A tryptophan, the bulkiest of amino acids, sits on a strand near the C-terminal end of a tRNA(adenine(34)) deaminase from an unclassified Hydrogenobaculum. This enzyme is the target, and the binder is a 126-residue nanobody. All structures and outcomes here come from a structure prediction model, and real binding could differ.

Target sequence: MQIEYIEQKLLELCKEAIAQDRIPVSAVVTKNDEIVSWAFNGIKSIEHAEIIALEKAMNVLNAKRLDGCNIYVSLEPCPMCTYAISLARIEKVYFFSLDDKKGAILSNANIIDHFELKLKWEYKKNSDFENMLKGYFKNKRRLTVLK

Starting nanobody: EVQLQASGGGLVQAGGSLRLSCAASGRISDNDAVAWFRQAPGKEREFVTAIYWVTGRTSYTDSVKGRFTISRDNAKNTVYLEMNSLKPEDTAVYYCATGNMSGGARPYKEEYYDYWGQGTQVTVSS

This is the structural model for those sequences.
């Protein structure tokens, strides 16, 4: 399964998130080059796409851990999600845009290094994800002003 | 295929300052870090500081925190090390290096750095 196919799935999930008035962040979990679970941000403050996708993957695989799985995320994971990904024993996290305020791998902190986690990572820039986030928050500010 | 050129070393008195430069030819990847290592006579080479190329996030060894500042200029493909309040124990050959940090790499371990510049000597007299 090529990474570009997963990027397209993540993009479609972000578009679905926007259609439901959710922050357009998406996640996909894979095992053996097959998609196991997917999600976008939920309503509640801790319902990040990564958390939802991890729990779904454990349910689908009937497993307590996700050994041999990878996770793909539209936005650099925050500290909560980075640690959850490591606790789930995900082998590698891929992300396609940076979070300069809350990103926990390359941007604001590197908690993988700080806590000596075994989690591998890779960043591949895809401007579509950053542009969707900017557009979403720009539109939210406009609606807030009108209220 | 990155070539690194370190410069700016010299002789200074304790308490003095120096600014090192590391100019790169070729592309530094978004997953790369650029680091400074140093080797004092008779000692193993040790990590000093690193900067992640795409974000500018930095890491420092404890002995240089507050005295040394690493920075980058993406347009000039150059990394700088501003060294202030220099001490005799900072005397070493300083090397810049770049390497890919994906795949579980750590910026303080020299094994993850594929490309190394020639060193520049820093000597701090008492």
């Amino acid at each position: 399964m090529q990474i570009e196919y997963i990027e397209q799935k993540l993009l479609e999930l972000c578009k679905e998130a926007i259609a439901q008035d959710r922050i357009p962040v998406s996640a996909v979990v894979t095992k053996n080059d097959e998609i196991v679970s997917w999600a976008f941000n939920g309503i509640k403050s801790i319902e990040h796409a990564e958390i939802i996708a991890l729990e779904k993957a454990m349910n689908v695989l009937n497993a307590k851990r996700l050994d041999g799985c990878n996770i793909y995320v539209s936005l650099e994971p925050c500290p909560m999600c980075t640690y959850a990904i490591s606790l789930a024993r995900i082998e590698k996290v891929y992300f396609f845009s940076l979070d300069d305020k809350k990103g926990a791998i390359l941007s604001n902190a590197n908690i993988i290094d700080h806590f000596e986690l075994k989690l591998k990572w890779e960043y591949k820039k895809n401007s579509d994800f950053e542009n969707m986030l900017k557009g979403y928050f720009k539109n939210k500010r406009r609606l807030t002003v009108l209220k | 295929e990155v070539q690194l050129q370190a410069s700016g070393g010299g002789l200074v008195q304790a308490g003095g300052s120096l600014r090192l430069s590391c100019a790169a030819s070729g592309r530094i990847s978004d997953n790369d870090a650029v680091a400074w290592f140093r080797q004092a006579p008779g000692k193993e080479r040790e990590f000093v500081t690193a900067i992640y190329w795409v974000t500018g996030r930095t890491s420092y060894t404890d002995s240089v925190k507050g005295r040394f500042t690493i920075s980058r200029d993406n347009a000039k493909n150059t990394v700088y090390l501003e060294m202030n309040s220099l001490k005799p124990e900072d005397t070493a050959v300083y090397y810049c290096a770049t390497g890919n940090m994906s795949g579980g790499a750590r910026p303080y371990k020299e094994e993850y750095y594929d490309y190394w510049g020639q060193g520049t000597q820093v000597t701090v007299s008492s």

Each step edits the template, meaning the best design so far, and is compared with it. Residues are numbered sequentially along each chain, without an antibody numbering scheme.

## Step 1: Met101 and Gly103

What does Met101Val/Gly103Ser do in the binder's CDR3? The starting design has no reliable placement on the target, so neither old residue has known partners.

Computed binding goes down, and the edits are dropped. The placement is still uncertain, leaving no contacts to explain why.

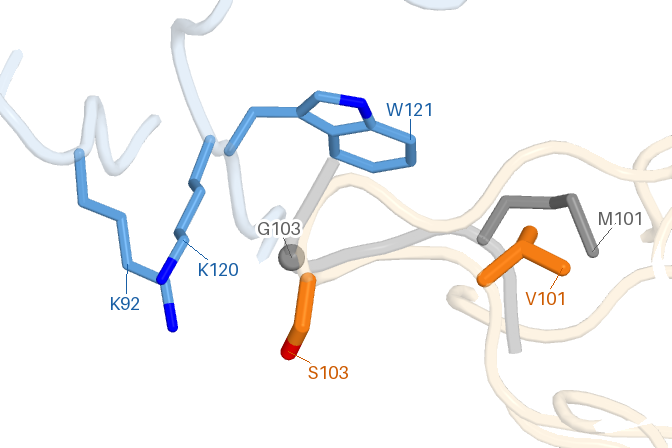
Met101Val/Gly103Ser beside the target's Lys92, Lys120 and Trp121, with old side chains gray, new ones orange and target residues blue. In every panel, a dashed line is a polar contact in that particular model; a bond that most other predictions lack is treated as absent in the text.

## Step 2: Tyr108

Does Tyr108Thr, a ring traded for a small polar group in CDR3, make a difference? The tyrosine's partners are likewise unknown.

The predicted effect is negative, so the starting design stays. Again, there is no trustworthy interface to interpret.

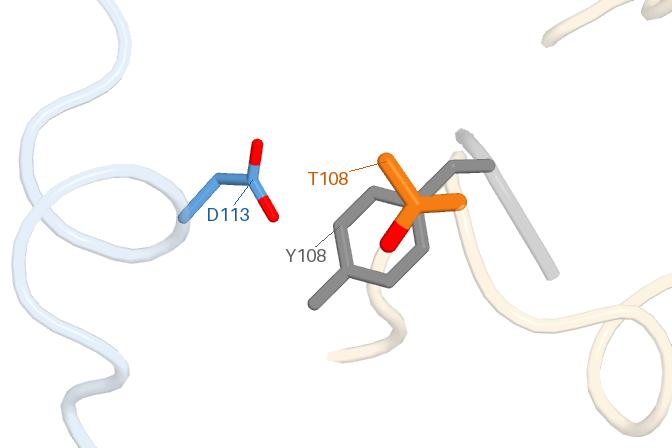
Tyr108Thr with the target's Asp113.

## Step 3: Arg57 and Ala105

What about Arg57Leu/Ala105Gly, in CDR2 and CDR3 respectively? Neither old residue has contacts that can be trusted.

Computed binding goes up sharply, and this becomes the template. The nanobody now has a defined position, with its Leu57 against the target's loop residues Leu106, Asn108 and Ala109, and its Gly105 grazing the target's Asp113. Leucine plausibly suits the loop's nonpolar parts, though this step cannot separate the two edits.

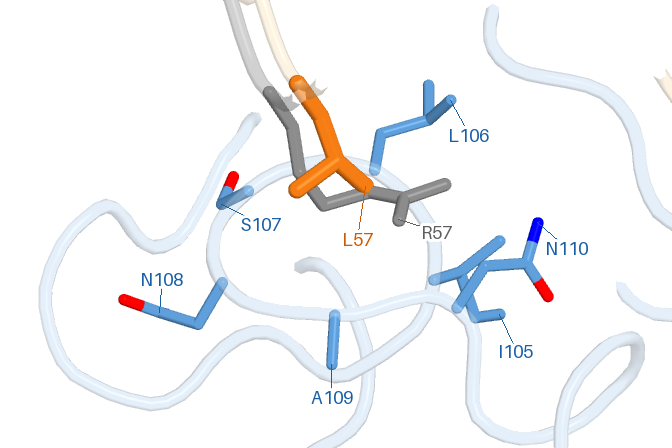
Arg57Leu against the target's loop from Ile105 to Asn110.

## Step 4: Tyr52 and Gly103

How does Tyr52Ile/Gly103Asp fare? In CDR2, Tyr52 rests on the target's Leu106 and Trp121 and hydrogen-bonds to its Asn110 and Asp113. The binder's Gly103 shares a backbone hydrogen bond with that same Trp121.

The predicted effect is negative, and the template stands. Ile52 only brushes the target's Leu106, while Asp103 trades the backbone bond for a salt bridge to the target's Lys92. The new charge pair apparently cannot repay what is lost.

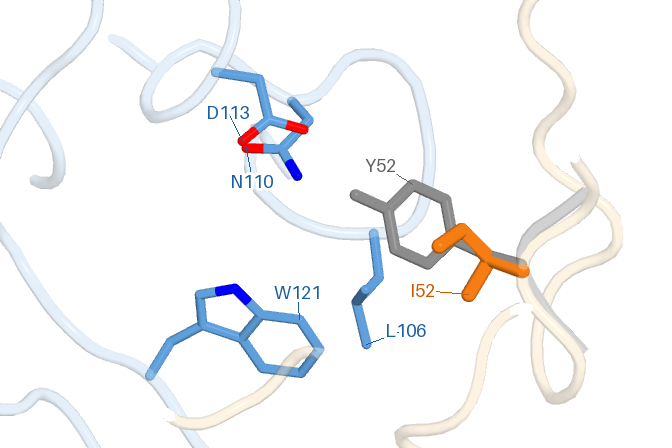
Tyr52Ile among the target's Leu106, Asn110, Asp113 and Trp121.

## Step 5: Pro107

What follows from Pro107Arg in CDR3? The proline lies against Asp113, on a helix of the target.

Computed binding goes up, and the edit joins the template. Arg107 forms a salt bridge with that aspartate, which the binder's Tyr108 now touches too, although its Tyr52 loses a hydrogen bond there. Offering an acid a positive partner is the likely benefit.

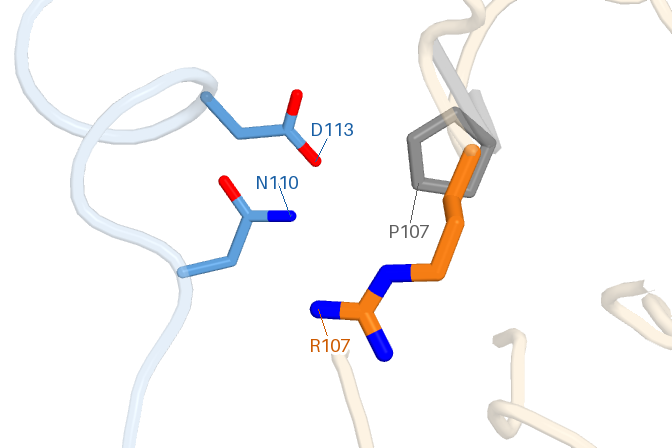
Pro107Arg near the target's Asn110 and Asp113.

## Step 6: Asn31 and Arg106

How do two lysines, Asn31Lys/Arg106Lys, compare? In CDR1, Asn31 contacts the target's Trp121 and Tyr123 and hydrogen-bonds to the latter's backbone. In CDR3, Arg106 has a salt bridge to the target's Asp113, touches its Glu116 and hydrogen-bonds to its Leu117 backbone.

The predicted effect is strongly negative, so both are discarded. Lys31 leaves the aromatic residues for a salt bridge with the target's Glu122. Lys106 keeps the backbone bond but loses its salt bridge, and CDR3 shifts its contacts along the target's strand. Either edit could be responsible.

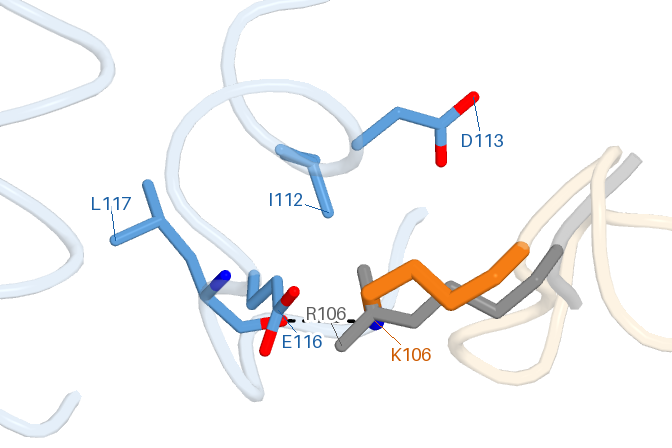
Arg106Lys with the target's Ile112, Asp113, Glu116 and Leu117.

## Step 7: Leu57

What happens with Leu57Arg, which restores the starting residue? The leucine now spans the target's Leu106, Ser107, Asn108 and Ala109.

Computed binding goes down steeply, and leucine stays. Arg57 meets only the target's Asn108, hydrogen-bonding to its backbone, which seems a poor substitute for broad nonpolar contact. This isolated reversal suggests that leucine supplied much of the gain in step 3.

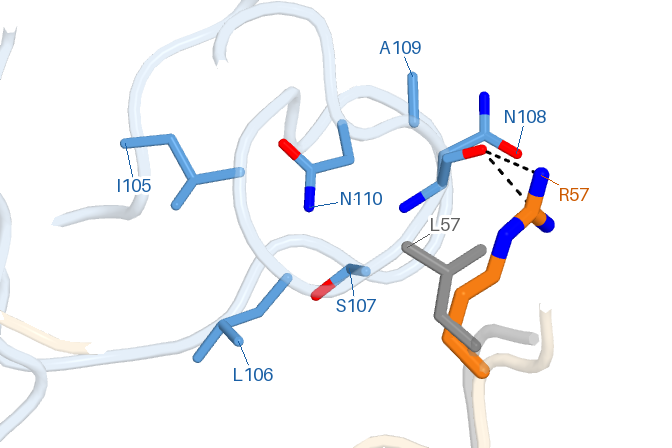
Leu57Arg beside the target's Ile105 to Asn110.

## Step 8: A ring at 57

Does the target's loop take to Leu57Phe? The leucine being replaced covers it from Leu106 to Ala109.

The predicted effect is negative, leaving the template unchanged. Phe57 keeps the target's Ser107, Asn108 and Ala109 but misses its Leu106, and the binder's Arg107 loses its salt bridge. Shape appears to matter as well as hydrophobicity.

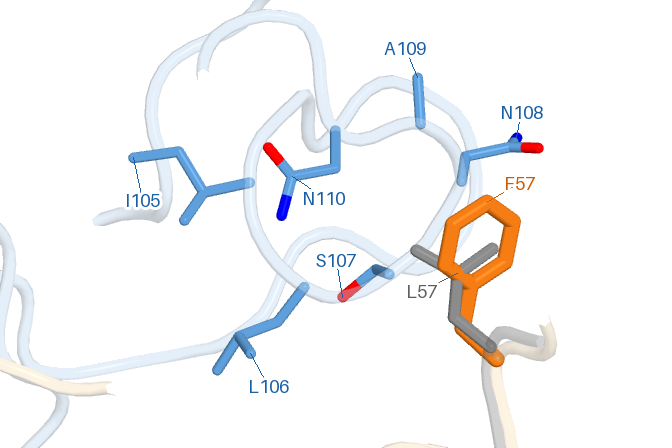
Leu57Phe along the target's loop, Ile105 to Asn110.

## Step 9: Tyr52

What does Tyr52Leu do alone? The tyrosine touches the target's Leu106, Asn110 and Trp121, with a hydrogen bond to the asparagine.

Down goes computed binding, and the edit is set aside. Leu52 reaches only the target's Leu106, and the binder's Arg106 loses its salt bridge. Like isoleucine earlier, leucine seems too short to span this space.

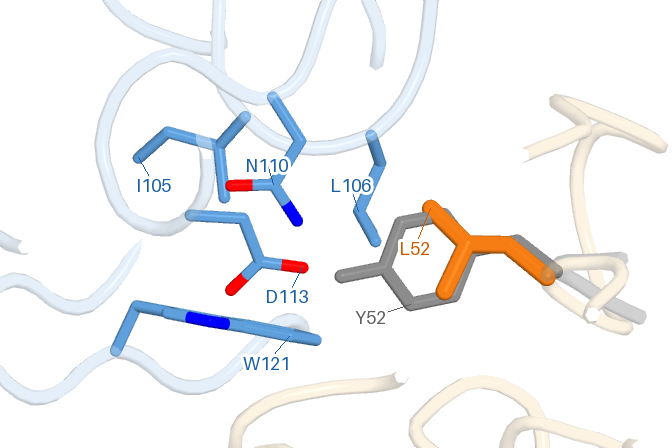
Tyr52Leu amid the target's Ile105, Leu106, Asn110, Asp113 and Trp121.

## Step 10: Val54 and Gly104

What comes of adding two rings with Val54Tyr/Gly104Phe? In CDR2, Val54 skims the target's Leu98, Leu106 and Tyr123. In CDR3, Gly104 lightly meets the target's Lys120 and Trp121.

The predicted effect is negative by a wide margin, and neither is kept. Tyr54 leans on the target's Leu98 and Tyr123 and hydrogen-bonds to its Lys125, while Phe104 lies along its Lys118, Leu119 and Lys120. These added contacts do not explain the result, though losing glycine's flexibility might strain CDR3.

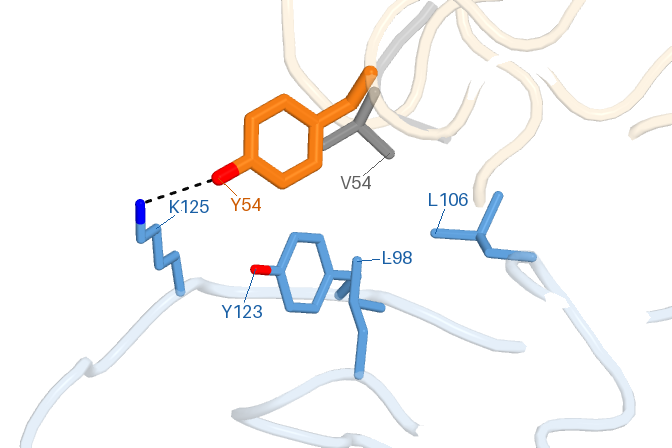
Val54Tyr with the target's Leu98, Leu106, Tyr123 and Lys125.

## Step 11: Asn31 and Leu57

Where does Asn31Arg/Leu57Gln lead? Asn31 holds the target's Trp121 and Tyr123, and Leu57 covers its loop from Leu106 to Ala109.

Computed binding goes a long way down, so the template is retained. Arg31 gains a salt bridge to the target's Glu122 but gives up Tyr123, and Gln57 loses the target's Leu106 and Ala109. The binder's Tyr52 also parts from the tryptophan. Lost nonpolar contact is a plausible cause, with blame hard to divide.

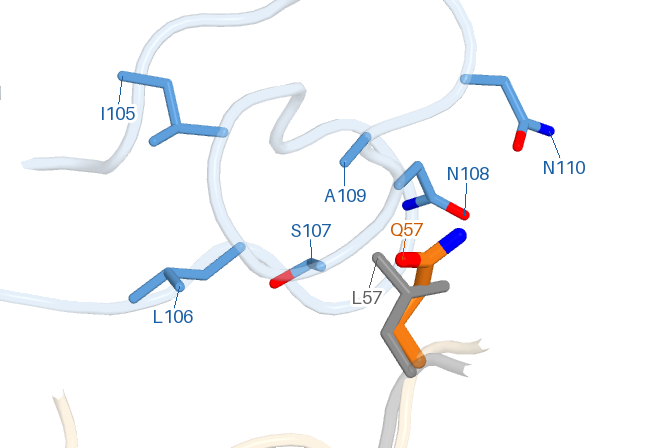
Leu57Gln next to the target's Ile105 to Asn110.

## Step 12: Thr55 and Leu57

How does CDR2 respond to Thr55Ser/Leu57Tyr? Thr55 touches the target's Leu98, Leu106 and Ser107 and hydrogen-bonds to the Leu106 backbone. Leu57 sits alongside, on the target's Leu106 to Ala109.

A large negative effect is predicted, and the pair is dropped. Ser55 keeps the hydrogen bond but, lacking a methyl group, loses the target's Leu98 and Ser107. Tyr57 misses the target's Leu106, as phenylalanine did. Both edits may loosen the fit.

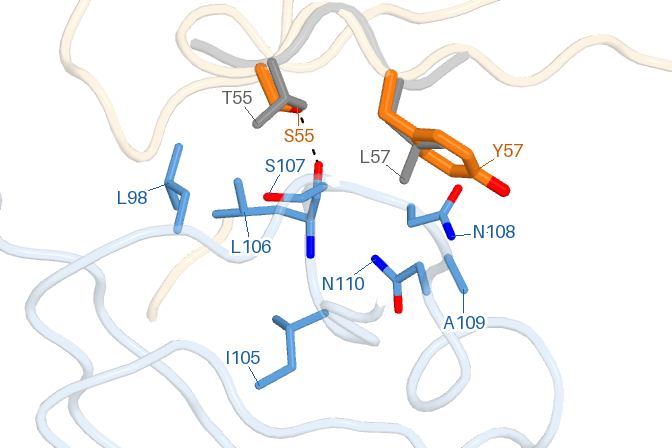
Thr55Ser/Leu57Tyr against the target's Leu98 and Ile105 to Asn110.

## Step 13: Met101

What does Met101Val do by itself? The methionine lies against the target's Trp121.

Computed binding goes down markedly, so methionine remains. Valine still touches the tryptophan, but the binder's Ser102 leaves the target's Glu122 and its Tyr108 leaves the target's Asp113. The contacts explain this only partly; perhaps a short, branched side chain seats CDR3 less well than a long, flexible one.

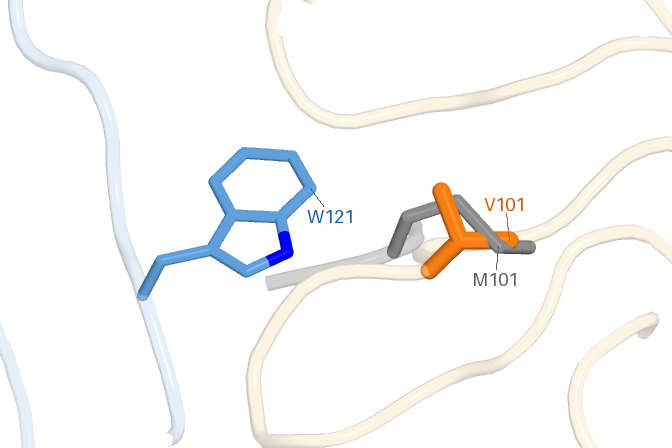
Met101Val beside the target's Trp121.

## Step 14: Arg106

What changes with Arg106Thr? The arginine reaches the target's Asp113, Glu116 and Leu117 backbone.

The predicted effect is negative, and the template keeps arginine. Thr106 merely touches the aspartate, with neither salt bridge nor backbone bond. It probably lacks the reach and charge that this acidic patch suits.

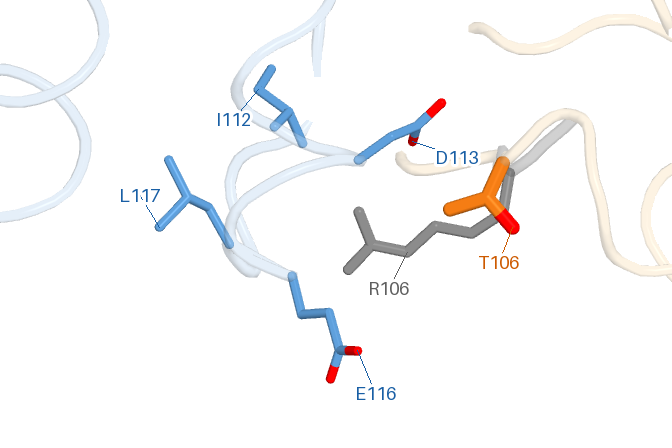
Arg106Thr near the target's Ile112, Asp113, Glu116 and Leu117.

## Step 15: Tyr52 and Gly103

What is the result of Tyr52Phe/Gly103Thr? Tyr52 lies among the target's Leu106, Asn110 and Trp121, hydrogen-bonded to the asparagine, and Gly103 bonds to the tryptophan's backbone.

Computed binding goes up, making this the new template. Phe52 keeps the same neighbors without the hydrogen bond, and Thr103 just grazes the target's Lys120. Both old bonds thus seem dispensable while the ring stays. The contacts do not reveal why the design improves or which edit helps.

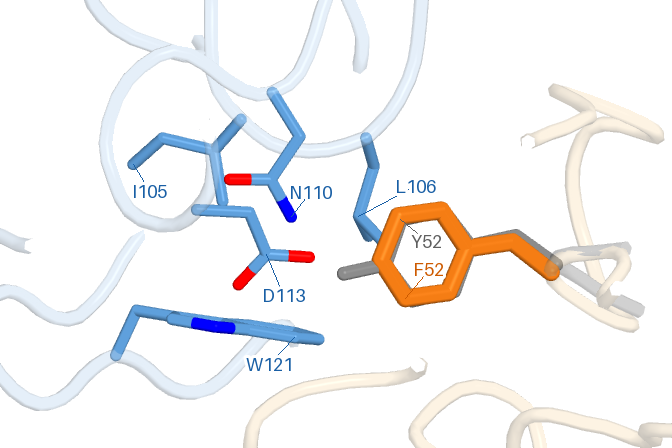
Tyr52Phe among the target's Ile105, Leu106, Asn110, Asp113 and Trp121.

## Step 16: Phe52 and Leu57

How does the template take Phe52Ile/Leu57Arg? Phe52 contacts the target's Leu106, Asn110 and Trp121, and Leu57 its Leu106 to Ala109.

The predicted effect is heavily negative, and the edits are rejected. The nanobody no longer has a dependable placement, probably because both of these nonpolar footholds are weakened at once.

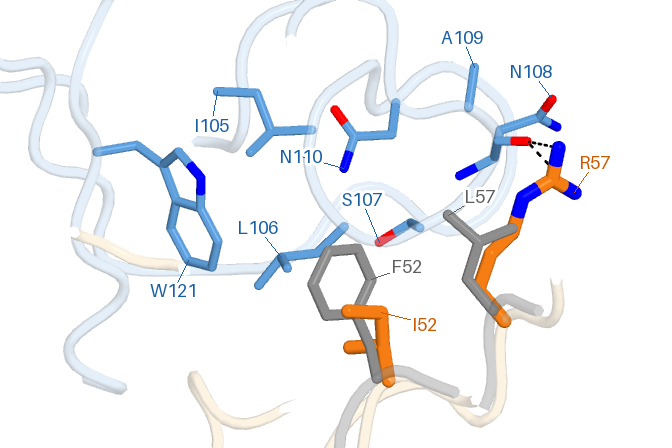
Phe52Ile/Leu57Arg with the target's Ile105 to Asn110 and Trp121.

## Step 17: Leu57 and Ser102

What does Leu57Phe/Ser102Arg bring? Leu57 covers the target's Leu106 to Ala109, while Ser102 in CDR3 touches its Glu122.

Computed binding goes down substantially, and the template holds. Arg102 forms a salt bridge with the glutamate, but as in step 8, Phe57 misses the target's Leu106 and the binder's Arg107 loses its own bridge. The new charge pair apparently fails to compensate.

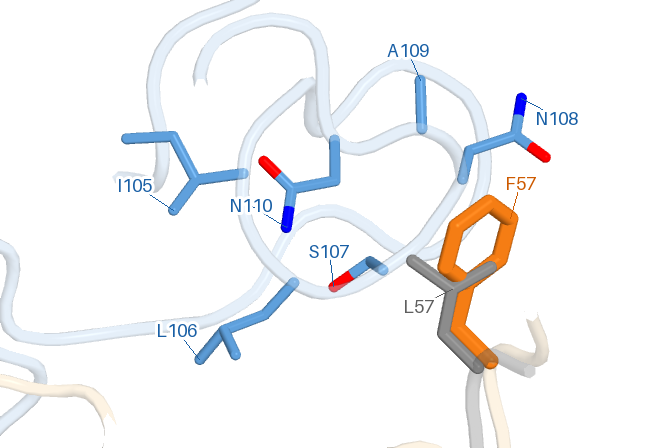
Leu57Phe against the target's Ile105 to Asn110.

## The resulting design

The best design is that of step 15, carrying Tyr52Phe/Arg57Leu/Gly103Thr/Ala105Gly/Pro107Arg. Its interface is confidently modelled, and its computed binding is far above that of the start.

Final nanobody: EVQLQASGGGLVQAGGSLRLSCAASGRISDNDAVAWFRQAPGKEREFVTAIFWVTGLTSYTDSVKGRFTISRDNAKNTVYLEMNSLKPEDTAVYYCATGNMSTGGRRYKEEYYDYWGQGTQVTVSS

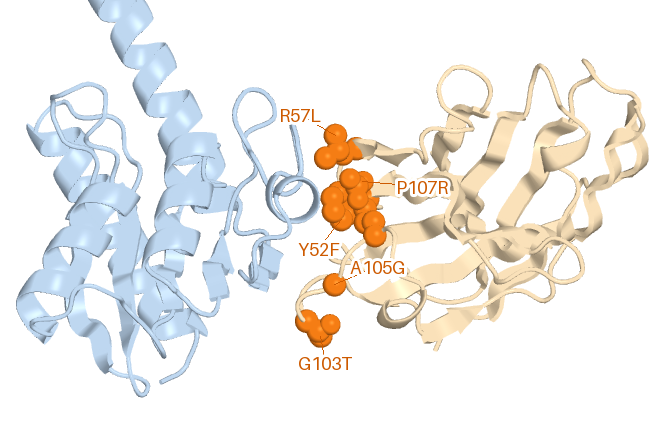
The whole final complex, with the target pale blue, the binder pale orange and side chains that differ from the start as orange spheres.

## What this target wants

On the target's loop around Leu106, the predictions favor close nonpolar contact from CDR2. That means leucine at binder position 57, where every replacement loses touch with the target's Leu106, and an aromatic ring at 52 that reaches across to the target's Trp121. The binder's Thr55 adds a hydrogen bond to the loop's backbone.

Along the target's strand from Trp121 to Tyr123, they favor keeping the binder's Met101 and Asn31, supported by its Asp30 and Ser102. At the target's acidic Asp113 and Glu116, they favor arginines at binder positions 106 and 107, with Tyr108 alongside. In the final model, Arg107 makes the salt bridge and Arg106 bonds to the target's Leu117 backbone.

The predictions argue against polar or aromatic residues at binder position 57, aliphatic ones at 52, valine at 101, and paired rings at 54 and 104. New salt bridges to the target's Glu122 or Lys92 appear only in designs with lower computed binding, though always alongside another edit, so they offer no reason to give up the existing fit.